# Residue replacements in a minibinder against molybdopterin synthase

The target was the catalytic subunit of bacterial molybdopterin synthase.

Target sequence: MFRLVDTPIEPAELDHALRRDEAGGYCSFEGRVRNHSDGRAVLGLDYQAYAPLAHAEALRILEEARDRFDIVAAAAIHRTGTLDIGDMAIWIGVSAAHRDAAFSACRYVIDEIKRRVPIWKRERYADGESAWIACHDTESDLSV

Starting binder sequence: MTDAERLLAMHRYLNEQGDKGQELAMKAFIEAYRRYQAGEPDLEQNMKDLIEKLKEVIAEIEAQ

Predicted starting complex, target first:
């Protein structure tokens, strides 16, 4: 399951979606808005997506994770719209029988979403500037 | 190959072309989606228009 939401992400609903009797392991990733980016103070950010394609590609990524790793279930949610410092922008959950598969699949899903899904952020800096930024990661960008 | 599959392939290609490719793809997708949210054109035509825009972007990148 993948969802784009324009309201705060609710972890309890996602936990329910990933409950399986055959899965003893669970791994999740939360990307949250930081107060700095590239040495600049950030006041918040906006996310925008090309929603029909974002949904289709993210579902494909989740299917690939099921095909490549020995997991039971996987899901992701990305928030769009205006976010404040500390808000959850993305959540990923994976349930599996064993922890190695859960970790590997969770890492695969976040990395592929950031690389392939048409989602962009616009950071609002303390000095009033803003620009849309591709979500394609470098090694130094360890969050949203 | 569907229009959706074509657009995603073009998106991935442009993201691999460095900062300029990423920026141009981003601008094209954001503008296309803004027009779709405004109600014109419908999604099918919006995707076709975006494909044509991204062809122009790809040609520009490849001419550098």
């Amino acid at each position: 399951m993948f969802r784009l939401v324009d309201t705060p992400i609710e972890p309890a609903e996602l936990d329910h979606a990933l409950r399986r009797d055959e899965a003893g392991g669970y791994c999740s990733f939360e990307g949250r808005v930081r107060n700095h980016s590239d040495g600049r103070a950030v006041l918040g950010l906006d996310y925008q997506a090309y929603a029909p394609l974002a949904h289709a590609e993210a579902l494909r990524i989740l299917e690939e994770a099921r095909d490549r790793f020995d997991i039971v279930a996987a899901a992701a949610i990305h928030r769009t719209g205006t976010l404040d410092i500390g808000d959850m922008a993305i959540w990923i959950g994976v349930s599996a029988a064993h922890r190695d598969a859960a970790f590997s699949a969770c890492r695969y899903v976040i990395d592929e979403i950031k690389r392939r899904v048409p989602i962009w952020k616009r950071e609002r800096y303390a000095d009033g500037e803003s620009a849309w930024i591709a979500c394609h990661d470098t090694e130094s960008d360890l969050s949203v | 190959m569907t229009d959706a599959e074509r657009l995603l392939a073009m998106h991935r290609y442009l993201n691999e072309q460095g900062d300029k490719g990423q920026e141009l793809a981003m601008k094209a997708f954001i503008e296309a989606y803004r027009r779709y949210q405004a109600g014109e054109p419908d999604l099918e035509q919006n995707m076709k228009d975006l494909i044509e825009k991204l062809k122009e972007v790809i040609a520009e990148i490849e001419a550098q």

All structures and effects on binding described here were computed, and none was tested experimentally.

## E16N+L50F

When E16N+L50F was introduced into the starting design, predicted binding declined sharply. On binder helix 3, F50 reached target W120 as well as Y50, while N16 on helix 1 lost a marginal contact with target R115. The binder shifted, and its H11 lost a hydrogen bond to the target's R116 backbone. The larger ring may have displaced it, though the replacements were not tested separately. Both were dropped.

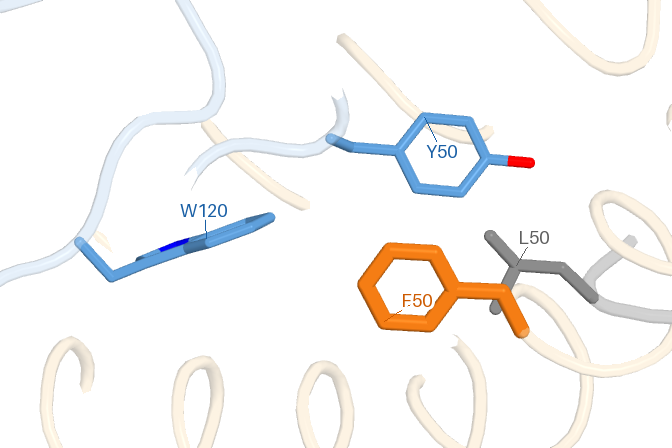
L50F beside target Y50 and W120, with the old side chain gray, the new one orange and target residues blue. In every panel, a dashed line is a polar contact in that particular model; a bond that most other predictions lack is treated as absent in the text.

## N46M

The modeled complex suggested that N46M greatly loosened binding relative to the starting design. On helix 3, asparagine had hydrogen-bonded to target Y50, whereas methionine only lay against it. Polar links from helix 1 to target R116 and E57 also disappeared. Nonpolar contact seemed a poor substitute for that hydrogen bond, and N46 stayed.

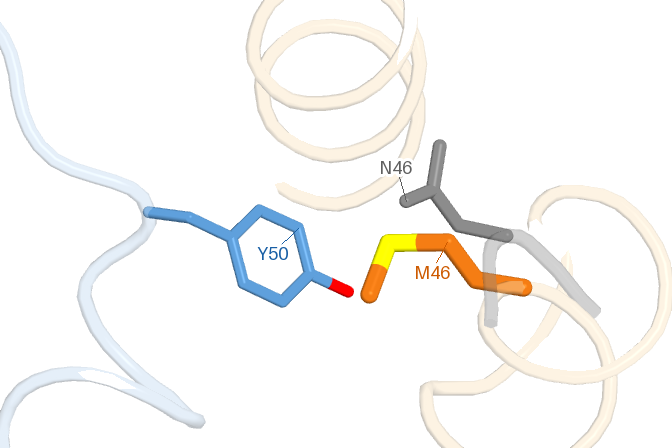
N46M beside target Y50.

## Y33F+L50M

The predicted outcome of Y33F+L50M was a much less stable complex, so the starting design stood. Without its hydroxyl, the ring at position 33 on helix 2 still covered target A49 through A51 but traded P52 for Q48. Binder M50 lost leucine's steady contact with target Y50. Either change could have been responsible.

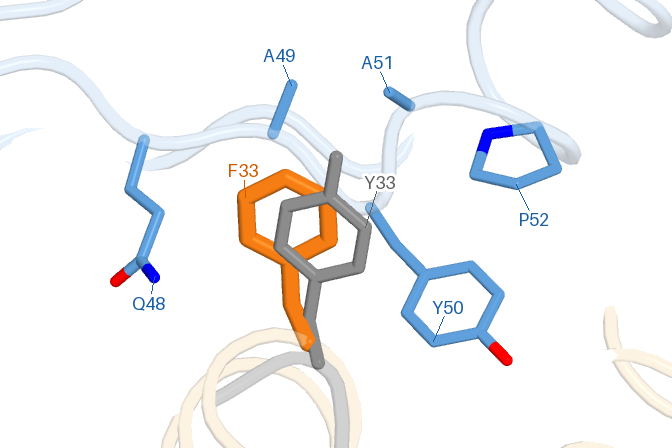
Y33F beside target residues Q48 through P52.

## A25Q+M47Q

Modeled next, A25Q+M47Q appeared to enhance binding, and this variant became the best design so far. On helix 2, Q25 reached target W120, where alanine had made no lasting contact. On helix 3, Q47 only grazed target Y50 and P52, much as methionine had grazed Y50. Binder I30 and Y36 picked up target Q48 and P52, respectively, while binder R12 lost both its salt bridge to E57 and its proximity to the like-charged R116. The added packing plausibly helped, but neither replacement could be credited alone.

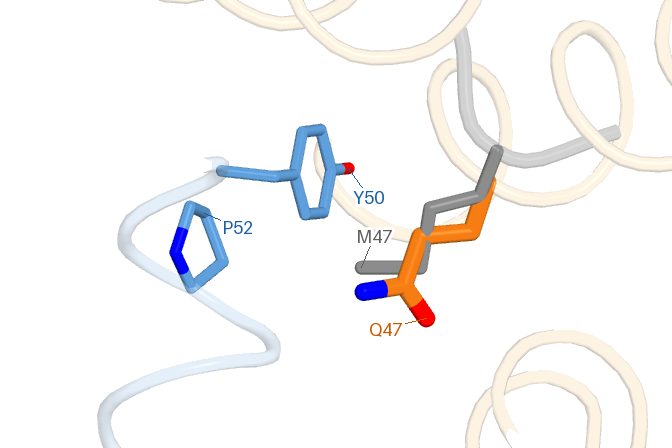
M47Q beside target Y50 and P52.

## Y33N

With Y33N added, the complex was predicted to form more readily, and the replacement was carried forward. Tyrosine had rested against target Y50, A51 and P52. Asparagine stayed against Y50 and hydrogen-bonded to the backbone of target A49 and A51, while binder A32 and Y36 gained contacts nearby. A short amide, able to both donate and accept hydrogen bonds, probably suited this exposed backbone better than a ring.

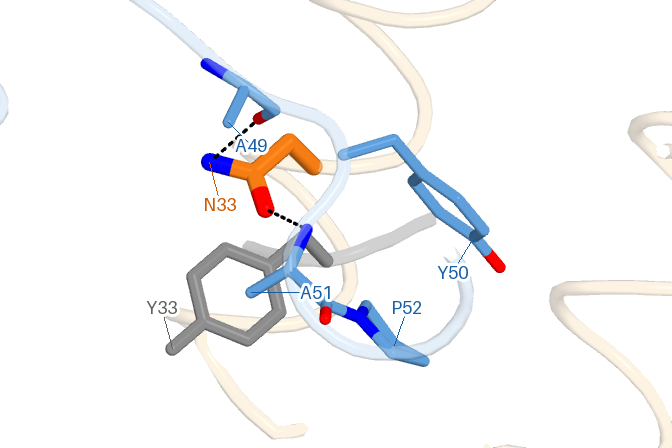
Y33N beside target residues A49 through P52.

## N33S

Relative to the best design so far, now A25Q+Y33N+M47Q, predicted binding deteriorated with N33S. Serine kept the hydrogen bond to the target's A49 backbone but lost the one to A51, presumably because its hydroxyl could not span both. N33 was retained.

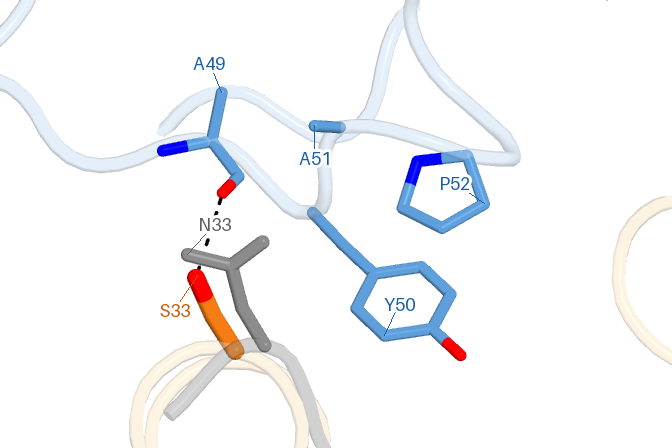
N33S beside target residues A49 through P52.

## N33V+Q37L

When N33V+Q37L was introduced on helix 2, computed binding fell steeply, and the variant was discarded. Valine touched target Y50, but its side chain could not hydrogen-bond to the backbone. Binder L37 lost glutamine's faint contact with target A51. The binder also moved, pulling its Q22 and Q25 off target W120. Losing the amide at position 33 seemed the likelier cause.

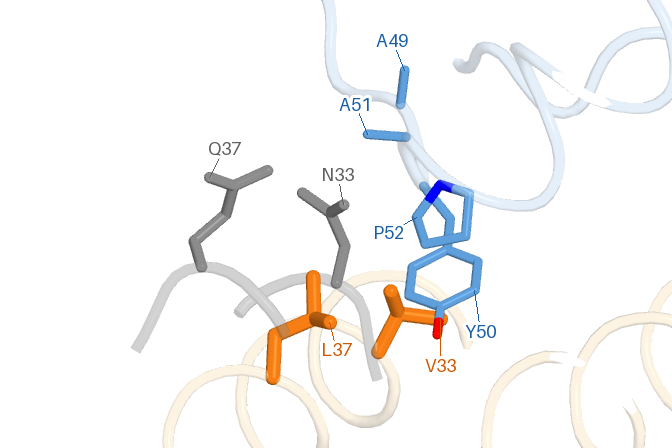
N33V+Q37L beside target residues A49 through P52.

## N46R

The model indicated that N46R loosened binding considerably. Arginine lost the hydrogen bond to target Y50 and found no lasting partner. Like methionine, it may have been too long for a site that fitted asparagine, which was kept.

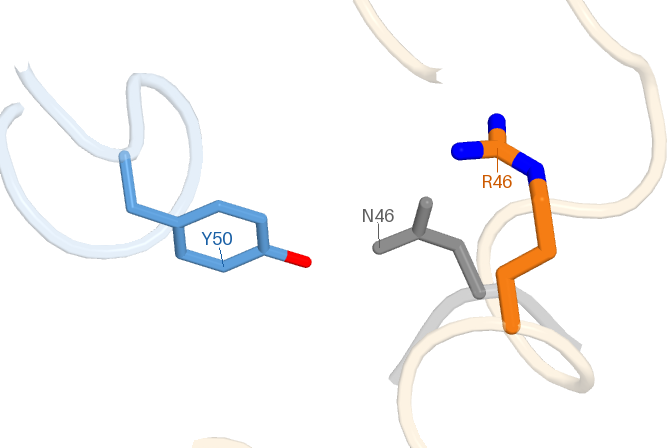
N46R beside target Y50.

## H11F+M26A

H11F+M26A left the predicted stability of the complex about unchanged and was not adopted. On helix 1, F11 kept histidine's contacts with target P118 and W120 and added R116 and V117. On helix 2, A26 still met target W120 and also touched W132. Losses elsewhere, including binder Q22's hydrogen bond to W120, may have offset these gains.

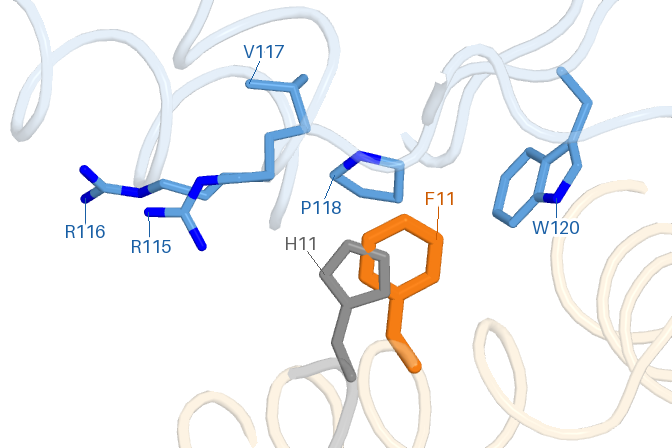
H11F beside target R115 through P118 and W120.

## E23Q+F29I

The next variant modeled, E23Q+F29I on helix 2, appeared to impair binding severely and was set aside. Binder F29 had spanned target Y50, L53 and W120, and isoleucine no longer reached L53. Binder Q22 and Q25 also lost hold of W120. Since position 23 only went from no steady contact to brushing target D137, the missing aromatic ring was the more plausible explanation.

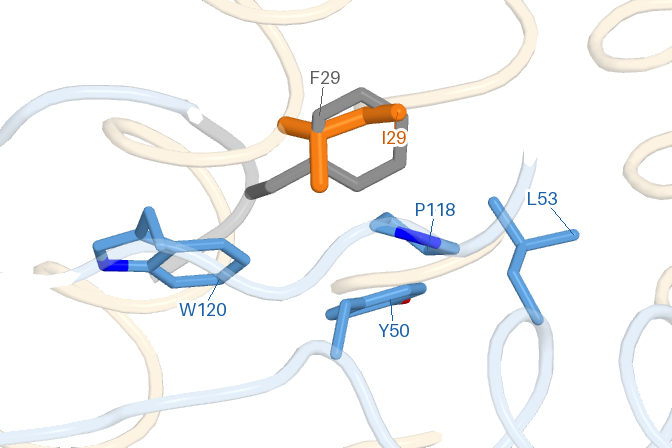
F29I among target Y50, L53, P118 and W120.

## A4K+N33W

With A4K+N33W, the complex was expected to form far less readily, and neither replacement was kept. On helix 1, K4 leaned on target L53, which alanine had scarcely reached. Binder W33 covered target Y50 through P52 but gave up the backbone hydrogen bonds, and binder A32 and Y36 lost contacts nearby. Extra bulk apparently did not compensate.

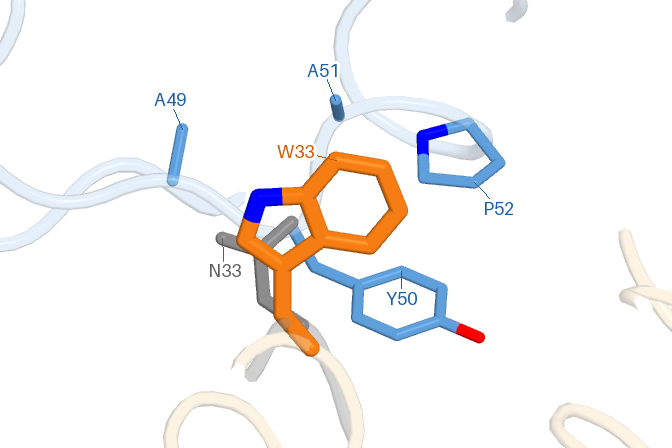
N33W beside target residues A49 through P52.

## L8M+Y36F

For L8M+Y36F, predicted binding remained about level with the best design so far, which kept its place. On helix 1, M8 retained target L53 and E57 and added P118. On helix 2, F36 sat against target A51 and P52 just as tyrosine had, suggesting that the hydroxyl was dispensable.

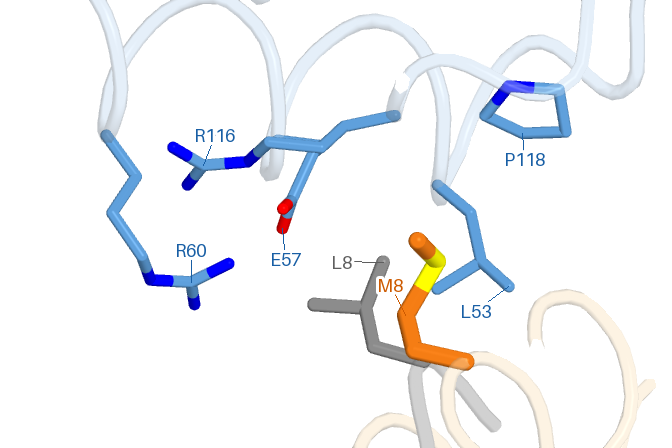
L8M near target L53, E57, R60, R116 and P118.

## Y36M

When Y36M was introduced, modeled binding declined markedly, so Y36 stayed. Methionine held on to target P52 but lost A51. That small contact change hardly explained so large a drop, although the tolerance of phenylalanine suggested that a flat, rigid ring mattered here.

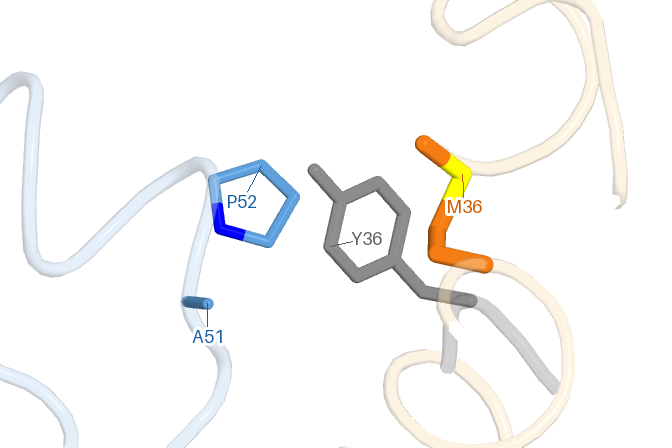
Y36M beside target A51 and P52.

## L50K

The modeled complex pointed to much looser binding with L50K, which was rejected. Lysine still touched target Y50, but the binder repositioned, and its H11, Q22 and Q25 all lost target W120. A charge was probably unwelcome in this nonpolar spot, where the variants carrying phenylalanine or methionine had also fared poorly.

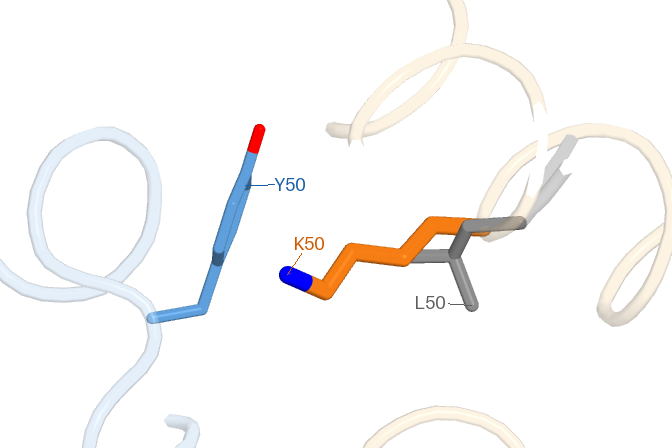
L50K beside target Y50, with the old binder superimposed on the new pose.

## A4E+E23R

The computed outcome of A4E+E23R was an essentially unchanged stability, and the pair was not carried forward. Binder E4 firmed up alanine's glancing contact with target L53 and formed a salt bridge to R60, while position 23 remained without a steady partner. The salt bridge brought no evident gain, perhaps because water competes well for charges at an interface's edge.

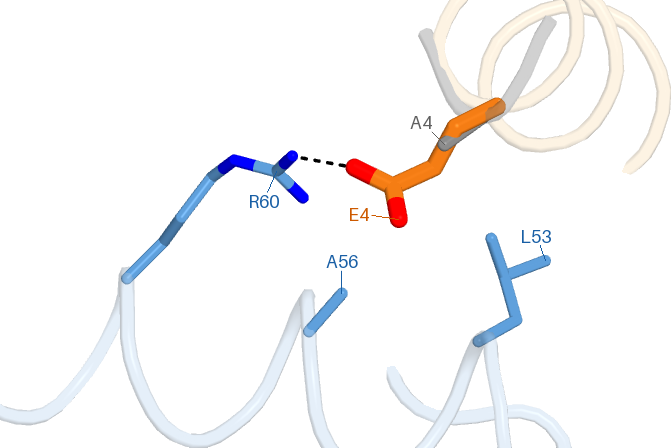
A4E beside target L53, A56 and R60.

## H11M+N33L

In the model, H11M+N33L appeared to weaken binding greatly, and it was dropped. Binder M11 kept target P118 but lost W120. Binder L33, similar in size to asparagine but nonpolar, touched target Y50 without bonding to the backbone. This fitted the other results at position 33, though M11 may have contributed.

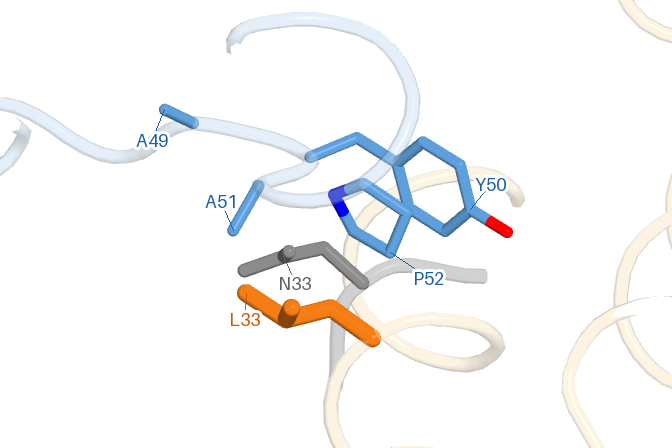
N33L beside target residues A49 through P52.

## The final design and what the target favored

The best design overall was A25Q+Y33N+M47Q, with a confidently modeled interface and far better predicted binding than the start.

Final binder sequence: MTDAERLLAMHRYLNEQGDKGQELQMKAFIEANRRYQAGEPDLEQNQKDLIEKLKEVIAEIEAQ

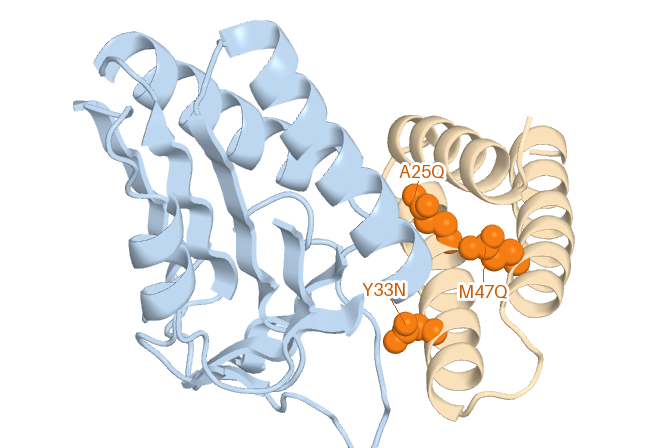
The final complex, with the target pale blue, the binder pale orange and the side chains of A25Q+Y33N+M47Q as orange spheres.

The predictions favored a binder that held the target's A49 to L53 stretch and W120 together. The clearest preferences were for asparagine at binder position 33, bonding to the backbone of target A49 and A51, and at position 46, bonding to target Y50. Around these, they favored an aromatic ring at 36 against target A51 and P52, leucine at 50 against Y50, and probably phenylalanine at 29, bridging Y50, L53 and W120. Binder H11, Q22, Q25, M26 and I30 surrounded target W120, with the benefit of Q25 seen only alongside Q47.

The models disfavored giving up either asparagine, removing the ring at 36 or probably at 29, and placing lysine at 50. Variants that added contacts from binder positions 4, 8 or 11 brought no predicted gain, so well-placed hydrogen bonds and a close fit around target Y50 seemed to matter more than extra contact.